The surface this binder covers on its target, a pseudouridine synthase from the Terrabacteria group, is a patch of β-strands and neighboring loops where leucines and a tyrosine lie among several basic side chains. The binder is a helical miniprotein of 78 residues. Nothing here has been tested at the bench: the structures and all effects on binding are computed.

Target sequence: MRLQKYMAQCGVASRRKSEEMIAAGRVCVNGEAVLTPGLQVDPEADTVTVDGKTIAEDKKIYVLLNKPKGVVSTSADRHADQTVMDLLPIKERLFTVGRLDKDTEGLLILTNDGDLTFRLTHPSHEFNKIYEGLVKGIPSAGELRLFAEGVQIEDDDHTLHTTAPASVQVLKTYRSTALLEMTIHEGRKRQIRKMCAAIGHPVIHLKRTAIGSITLKGLKAGEWRYLTEEEIRYLRGEKDD

Starting binder: MTREQEVHAMTRAEARRRLRELLALPDPTEREVKVASLIVVKLLLDGELSAEDEALIEAGLDYIEEWEARERRRRGGR

Predicted starting complex, target first:
């Protein structure tokens, strides 16, 4: 890895600014000053100092949590409520990839990898989000078509938006309720709930079961695991080969 | 401990037993109905469904709807 890239990954400065620092003689590798930014460093074998201070990349952590209902995703929602960080035995500071409402259960990814978080929240990202929702009433074929083709919903600023094409199917029916599976690729605040209300079938309970190919796979509410290397590469858009 | 936390902590066996107790109440409180609703959702969405679970879920949803209908008549008949 090039020295200026390593310095940027450790949060010292931008690559360009790191090149300036190297040229100024502020950077040492294994105790010796380096003046050429192209030097290759091995983060596991080499010791890099900047102005006499050793730098290191924070170990990246990737967690998949089955968030229970009633737990808030961020401290900004917190008033005497349990947060998702309270469910984890992890000391490192993590932040969520996207959000789930307090009253929504299911798949939530937490990480300290800021580049991944930024990528996954970018509007052009293609990952589908799959939900199971218990709704009041049994949607008709026409109402399901309306959900799938797009419904008009209102954002918090009262701007109207027609939702993008989505998928919906009925998994089970009961006398006056239905369990739906719904797939969206947008992430507007409370979007599934607003869509279901717009077709006349308010959500009773909502659980996110998948983000793309990443599923809960036997995790019960409140349980968590680390993401696999394959899952991390998948989220980064990397191929095995 | 919140109602959600109490229900989350139940095993499936405890959840089934508690739901049966709640469904036997002839005049449940709003809190009791909300606990029943949370248990129904737990059985439906967490873990594998047994034939016993399916029967309890259907009975629970019917019970909750009947209670809600009575509450609407009480408030609407005002």
């Amino acid at each position: 890895m090039r020295l200026q890239k390593y310095m940027a990954q450790c949060g010292v400065a931008s690559r360009r600014k790191s090149e300036e620092m190297i040229a100024a003689g502020r950077v040492c590798v294994n105790g010796e000053a380096v003046l050429t930014p192209g030097l290759q460093v091995d983060p596991e074998a080499d010791t890099v100092t900047v102005d006499g201070k050793t730098i290191a990349e924070d170990k990246k952590i990737y967690v998949l949590l089955n968030k229970p209902k009633g737990v808030v995703s961020t401290s900004a929602d917190r008033h005497a409520d349990q947060t998702v960080m309270d469910l984890l035995p992890i000391k490192e500071r993590l932040f969520t990839v996207g959000r789930l409402d307090k009253d929504t259960e299911g798949l939530l990814i937490l990480t300290n990898d800021g580049d991944l978080t930024f990528r996954l929240t970018h509007p052009s990202h293609e990952f589908n989000k799959i939900y199971e929702g218990l709704v009041k009433g049994i949607p008709s074929a026409g109402e399901l078509r309306l959900f799938a083709e797009g419904v008009q919903i209102e954002d918090d600023d009262h701007t109207l938006h027609t939702t993008a094409p989505a998928s919906v199917q009925v998994l089970k029916t009961y006398r006056s309720t239905a369990l739906l599976e719904m797939t969206i690729h947008e992430g507007r605040k409370r979007q599934i709930r607003k869509m279901c209300a717009a077709i006349g079938h308010p959500v009773i309970h909502l659980k996110r079961t998948a983000i793309g190919s990443i599923t809960l796979k036997g995790l019960k509410a409140g349980e968590w695991r680390y993401l696999t290397e394959e899952e991390i590469r998948y989220l980064r858009g990397e191929k095995d080969d | 401990m919140t109602r959600e936390q109490e229900v989350h902590a139940m095993t499936r066996a405890e959840a089934r037993r508690r739901l049966r107790e709640l469904l036997a109440l002839p005049d449940p409180t709003e809190r009791e109905v909300k606990v029943a609703s949370l248990i129904v959702v737990k059985l439906l969405l967490d873990g594998e469904l047994s034939a016993e679970d399916e029967a309890l879920i259907e009975a629970g949803l019917d019970y909750i709807e009947e209670w809600e209908a009575r509450e609407r008549r009480r408030r609407g008949g005002r």

Each mutant makes one substitution in the working design, meaning the best binder so far, and is compared with it.

E58D shortens a glutamate on binder helix 4 that rests against the target's Tyr174. It is predicted to destabilize the complex severely. The mutant cannot be placed on the target with confidence, so there are no new contacts to inspect. Possibly aspartate, a poor helix former, also holds its charge at an awkward distance from the ring.

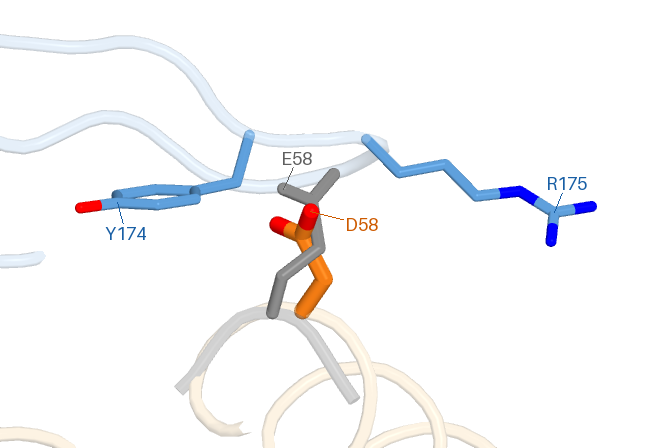
E58D is shown near target Tyr174 and Arg175, with the old side chain in gray, the new one in orange and target residues in blue. Throughout, dashed lines are the polar contacts of just the one model drawn; the discussion ignores those that don't recur across predictions.

V41L enlarges a side chain on helix 3 that sits against the target's His205. By the score, this mutant is far inferior, and no reliable binding mode emerges. Since both residues are hydrophobic, the likely problem is a lack of room for the extra carbon.

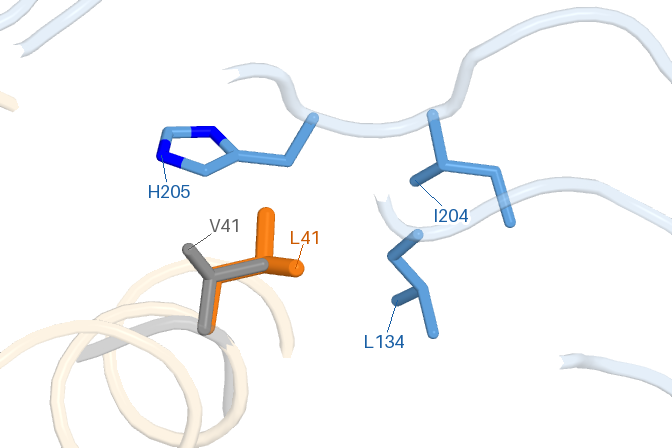
V41L appears with target Leu134, Ile204 and His205.

On helix 4, binder Glu65 hydrogen bonds to the target's Ser176, and E65D trims it by one methylene. The score is essentially unchanged, and the working design keeps glutamate. Aspartate makes the same hydrogen bond, which suggests some latitude in reach here.

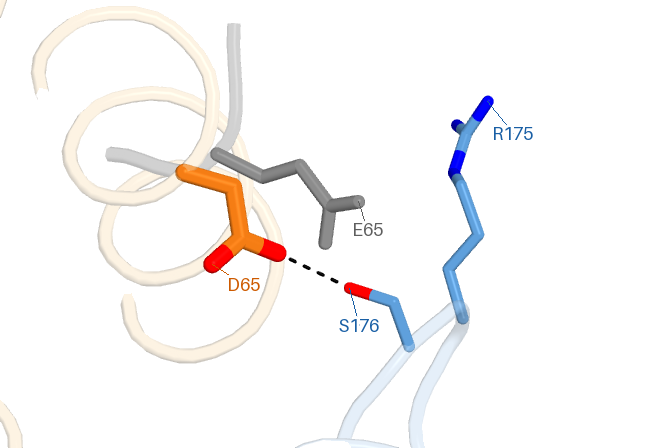
E65D is drawn beside target Arg175 and Ser176.

D46W puts tryptophan in the loop after helix 3, where the aspartate forms a salt bridge with target Lys207 but also lies near the like charge of target Glu105. The predicted result is a strongly destabilized complex, with no dependable pose. Any relief of repulsion is probably outweighed by losing the salt bridge, by having to fit a large indole, or by both.

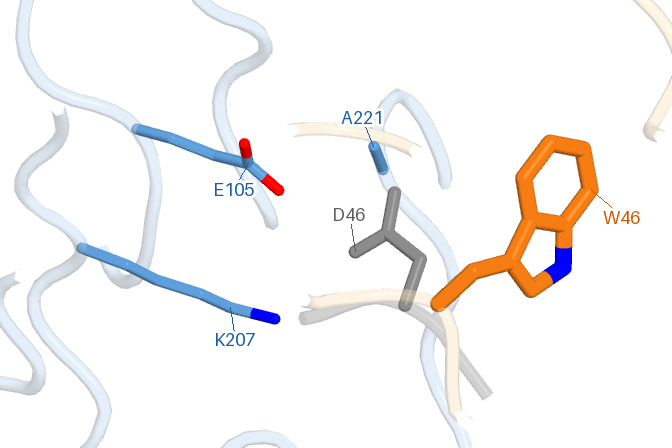
D46W is shown among target Glu105, Lys207 and Ala221.

Over on helix 1, binder His8 touches the target's Ala221 and hydrogen bonds to its backbone. H8F is inferior by the score, and its placement on the target is uncertain. Phenylalanine cannot make that hydrogen bond and is somewhat larger, and either difference could matter.

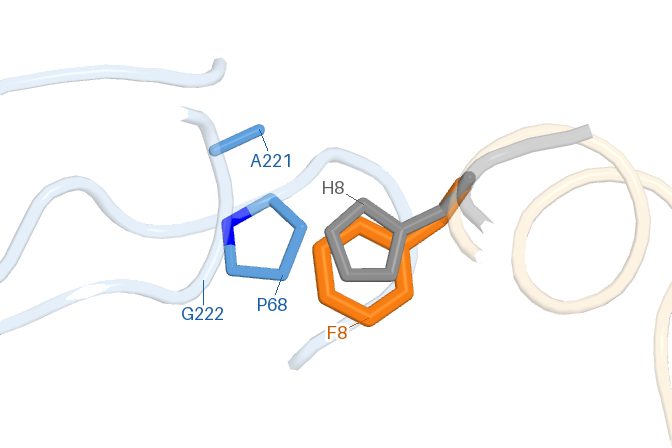
H8F appears with target Pro68, Ala221 and Gly222.

E58S replaces the glutamate lying against target Tyr174 with a small, neutral residue. This substitution is predicted to stabilize the complex greatly, and it enters the working design. Serine still contacts the tyrosine, and binder Glu65 gains a salt bridge with target Arg175. Shortening alone is an unlikely explanation, given how aspartate fares. More plausibly, the spot beside the ring suits a side chain that is both small and uncharged.

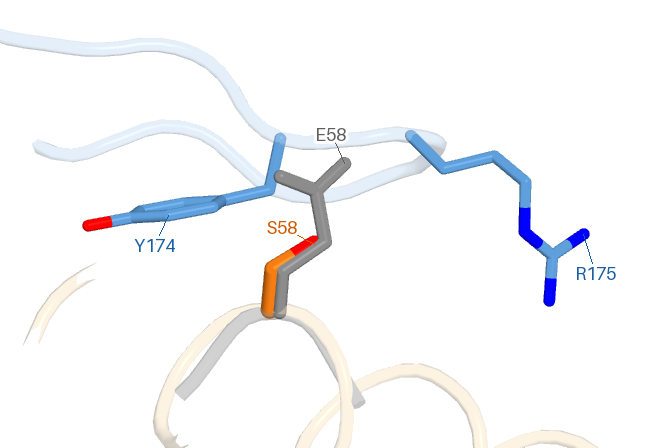
E58S is drawn next to target Tyr174 and Arg175.

One turn along helix 4, D62L swaps out an aspartate that pairs with the charge of target Arg175. The mutant is inferior by the score. Leucine does lie against the arginine, but it cannot form a salt bridge, and the one from binder Glu65 disappears too. Nonpolar contact seems a poor trade for those charge pairs.

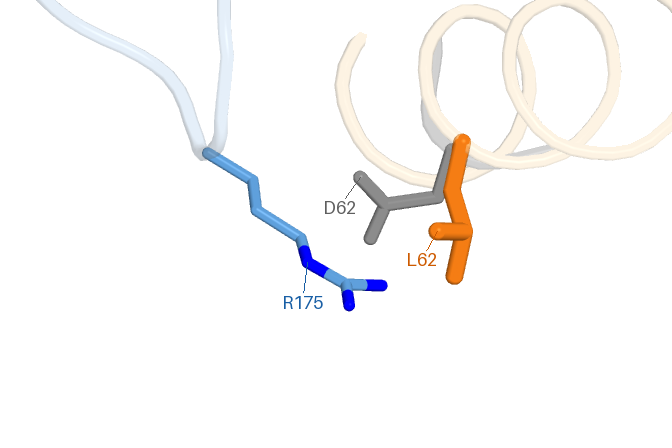
D62L is shown with target Arg175.

E65G removes the binder side chain that now reaches both Arg175 and Ser176 on the target. It is predicted to destabilize the complex. Glycine makes no lasting contact with the target, and its flexibility may also loosen helix 4.

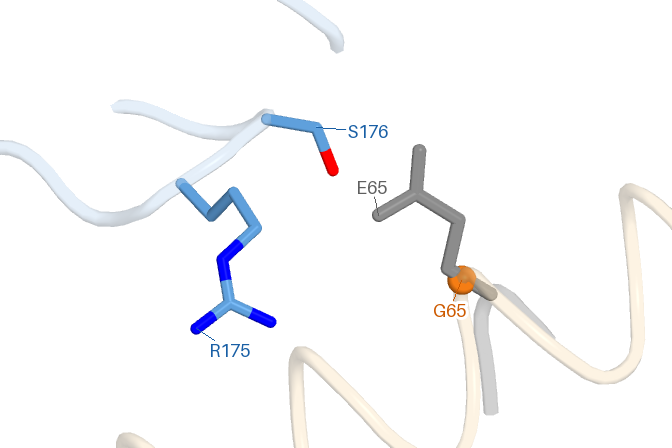
E65G appears beside target Arg175 and Ser176.

Binder Leu49, in the loop between helices 3 and 4, only grazes the target's Lys172. L49P is superior by the score and joins E58S in the working design. Proline touches the lysine just as lightly, and the salt bridge from binder Glu65 to target Arg175 is lost, so the contacts do not explain the gain. Proline may stiffen the loop in a useful shape.

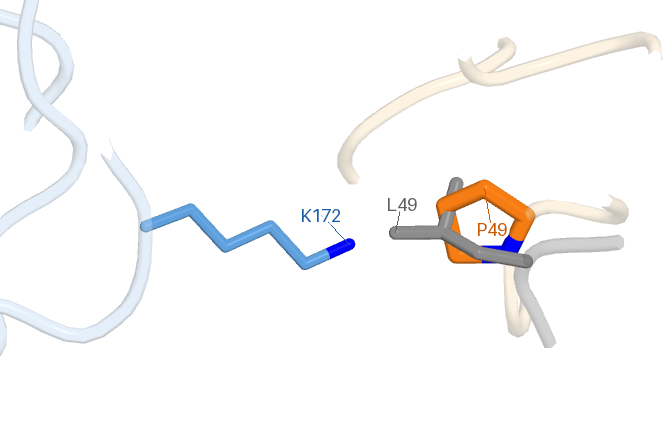
L49P is drawn near target Lys172.

E65P places a proline within helix 4, at the glutamate that still hydrogen bonds to target Ser176. The model predicts a less stable complex. Proline hardly reaches the serine, while binder His8 loses its bond to the backbone of target Ala221 and picks up contact with target Pro68. Proline probably strains the helix. Like glycine, it also gives up the hydrogen bond that aspartate preserves.

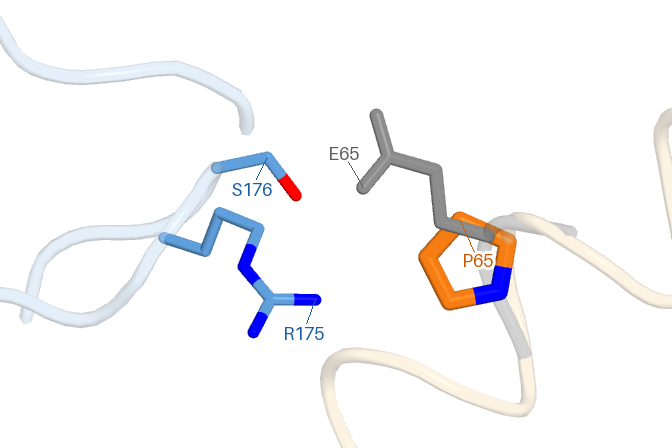
E65P is shown with target Arg175 and Ser176.

Earlier in helix 4, binder Glu54 makes a salt bridge with target Lys172 and a hydrogen bond to target Tyr174. E54L is far inferior by the score and yields no trustworthy arrangement of the two proteins. Leucine can supply neither interaction, so this carboxylate is likely an important anchor.

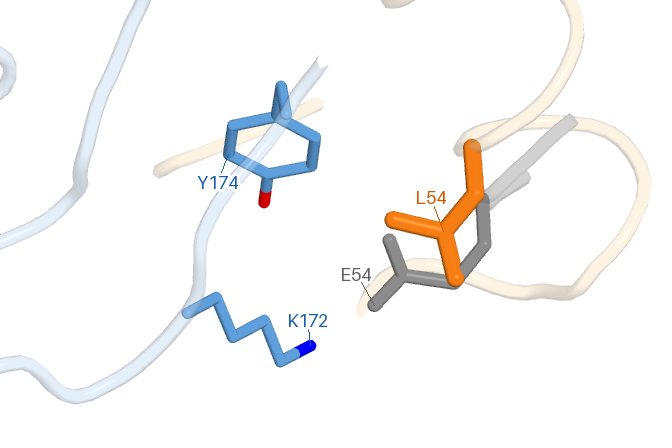
E54L appears with target Lys172 and Tyr174.

L61N exchanges a helix 4 leucine, packed against target Tyr174, for a polar residue of similar size. A large destabilization is predicted, and the binder no longer docks convincingly. An amide is presumably a poor partner for this nonpolar patch, where it would have to shed water for little return.

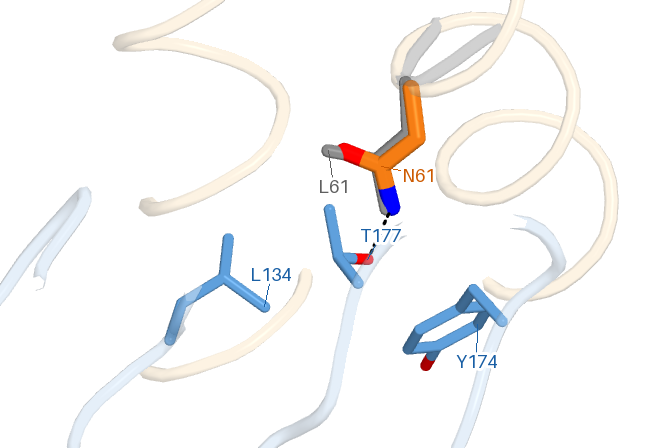
L61N is drawn among target Leu134, Tyr174 and Thr177.

V41G strips away the helix 3 side chain that leans on target His205. By the score this mutant is far superior, and it becomes the working design. Glycine itself scarcely meets the histidine, but binder Ser37 gains a backbone hydrogen bond with it. On helix 1, Glu4 and His8 gain contacts with target Gly70 and Pro68, respectively. Binder His8 loses its hydrogen bond to target Ala221, and binder Leu45 leaves target Leu179. Glycine usually costs helix stability, but the order of glycine over valine over leucine suggests that less bulk lets helix 3 settle closer to the target.

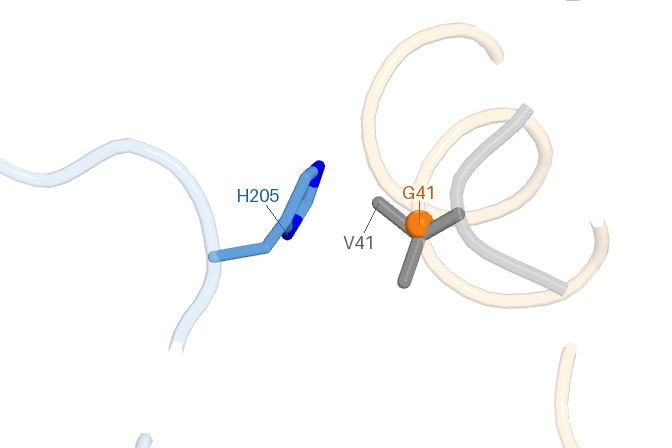
V41G is shown beside target His205.

S37M changes the helix 3 serine that now hydrogen bonds to target His205 through both backbone and side chain. Predicted stability stays about level, so serine remains. Methionine keeps the backbone bond and packs against target Ile204 and His205. Elsewhere, binder Glu54 adds packing with target Lys172, and binder Leu61 loses touch with target Leu134. The new packing may roughly offset what is lost.

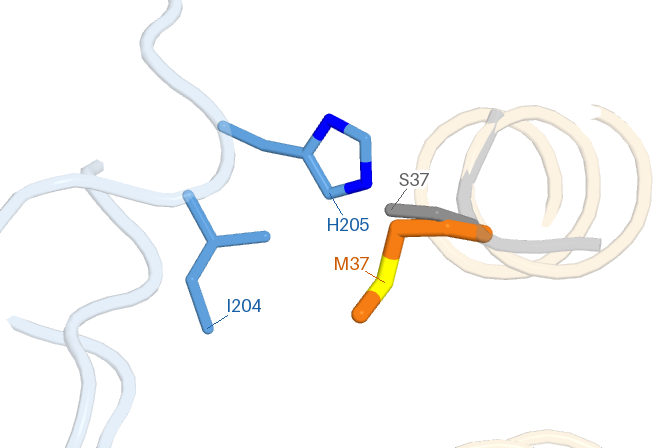
S37M appears with target Ile204 and His205.

Binder Ile57 is another helix 4 residue resting on target Tyr174, and I57Y makes it aromatic. This is predicted to destabilize the complex sharply. The new tyrosine both contacts Tyr174 and hydrogen bonds to it, but its neighbors on the binder pay: Glu54 loses its hydrogen bond to that residue, Ser58 loses its contact with it, and Leu61 comes off target Leu134. The larger ring probably crowds a group of side chains that already fit well.

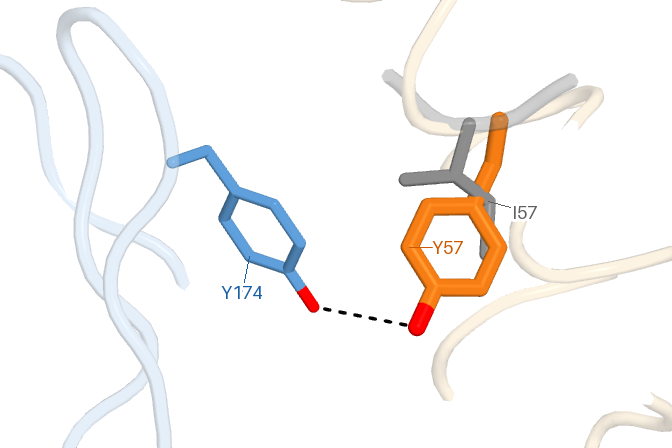
I57Y is drawn against target Tyr174.

D62N neutralizes the binder aspartate that lies along target Arg175 and forms a salt bridge with it. The score hardly moves, and aspartate is kept. Asparagine retains the packing and hydrogen bonds to the arginine. Taken with the leucine result, this suggests that a polar partner matters more than a full charge.

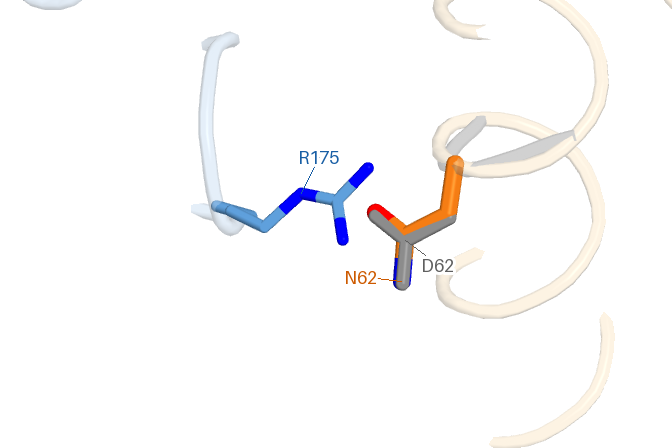
D62N is shown next to target Arg175.

H8V puts a small branched residue at the helix 1 histidine, which now rests on target Pro68 and Ala221. The mutant is neither superior nor inferior to any clear degree, and histidine stays. Valine keeps only the Pro68 contact, so touching Ala221 from here looks dispensable. The comparison with phenylalanine is imperfect, because that mutant comes from a design in which the histidine still has its hydrogen bond.

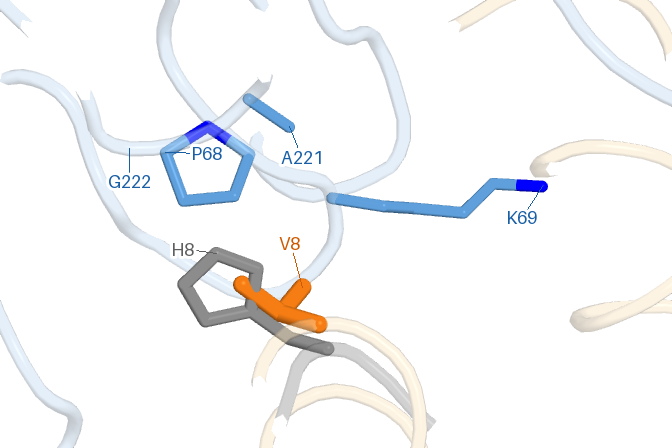
H8V appears among target Pro68, Lys69, Ala221 and Gly222.

The best design of the series carries V41G, L49P and E58S. It is far superior to the starting binder by the score, and its interface is predicted with confidence.

Its sequence: MTREQEVHAMTRAEARRRLRELLALPDPTEREVKVASLIVGKLLLDGEPSAEDEALISAGLDYIEEWEARERRRRGGR

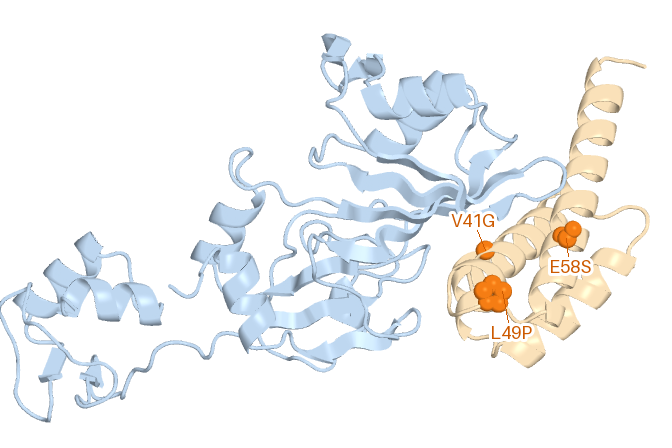
The whole final complex is shown with the target in pale blue, the binder in pale orange and the side chains that differ from the start as orange spheres.

If you are designing against this surface, the predictions favor a helix fitted closely around the target's Tyr174. On the binder, that means a glutamate at 54 to link target Lys172 and Tyr174, aliphatic side chains at 57 and 61, and a small neutral residue at 58. Farther along, binder positions 62 and 65 do best with polar partners for target Arg175 and Ser176: aspartate or asparagine at 62, and either acid at 65.

Opposite target His205, the predictions favor glycine at binder position 41, while position 37 accepts serine or methionine. The following loop does better with aspartate than tryptophan at 46, and with proline than leucine at 49. Position 8 tolerates histidine or valine. Binder Leu44 and Leu45 also pack against the target's strands, and binder Glu68 pairs with target Lys136, though no mutant tests them.

The changes the predictions disfavor are added bulk at binder positions 8, 41, 46 and 57, aspartate at 58, a polar amide at 61, leucine in place of the acids at 54 and 62, and glycine or proline at 65.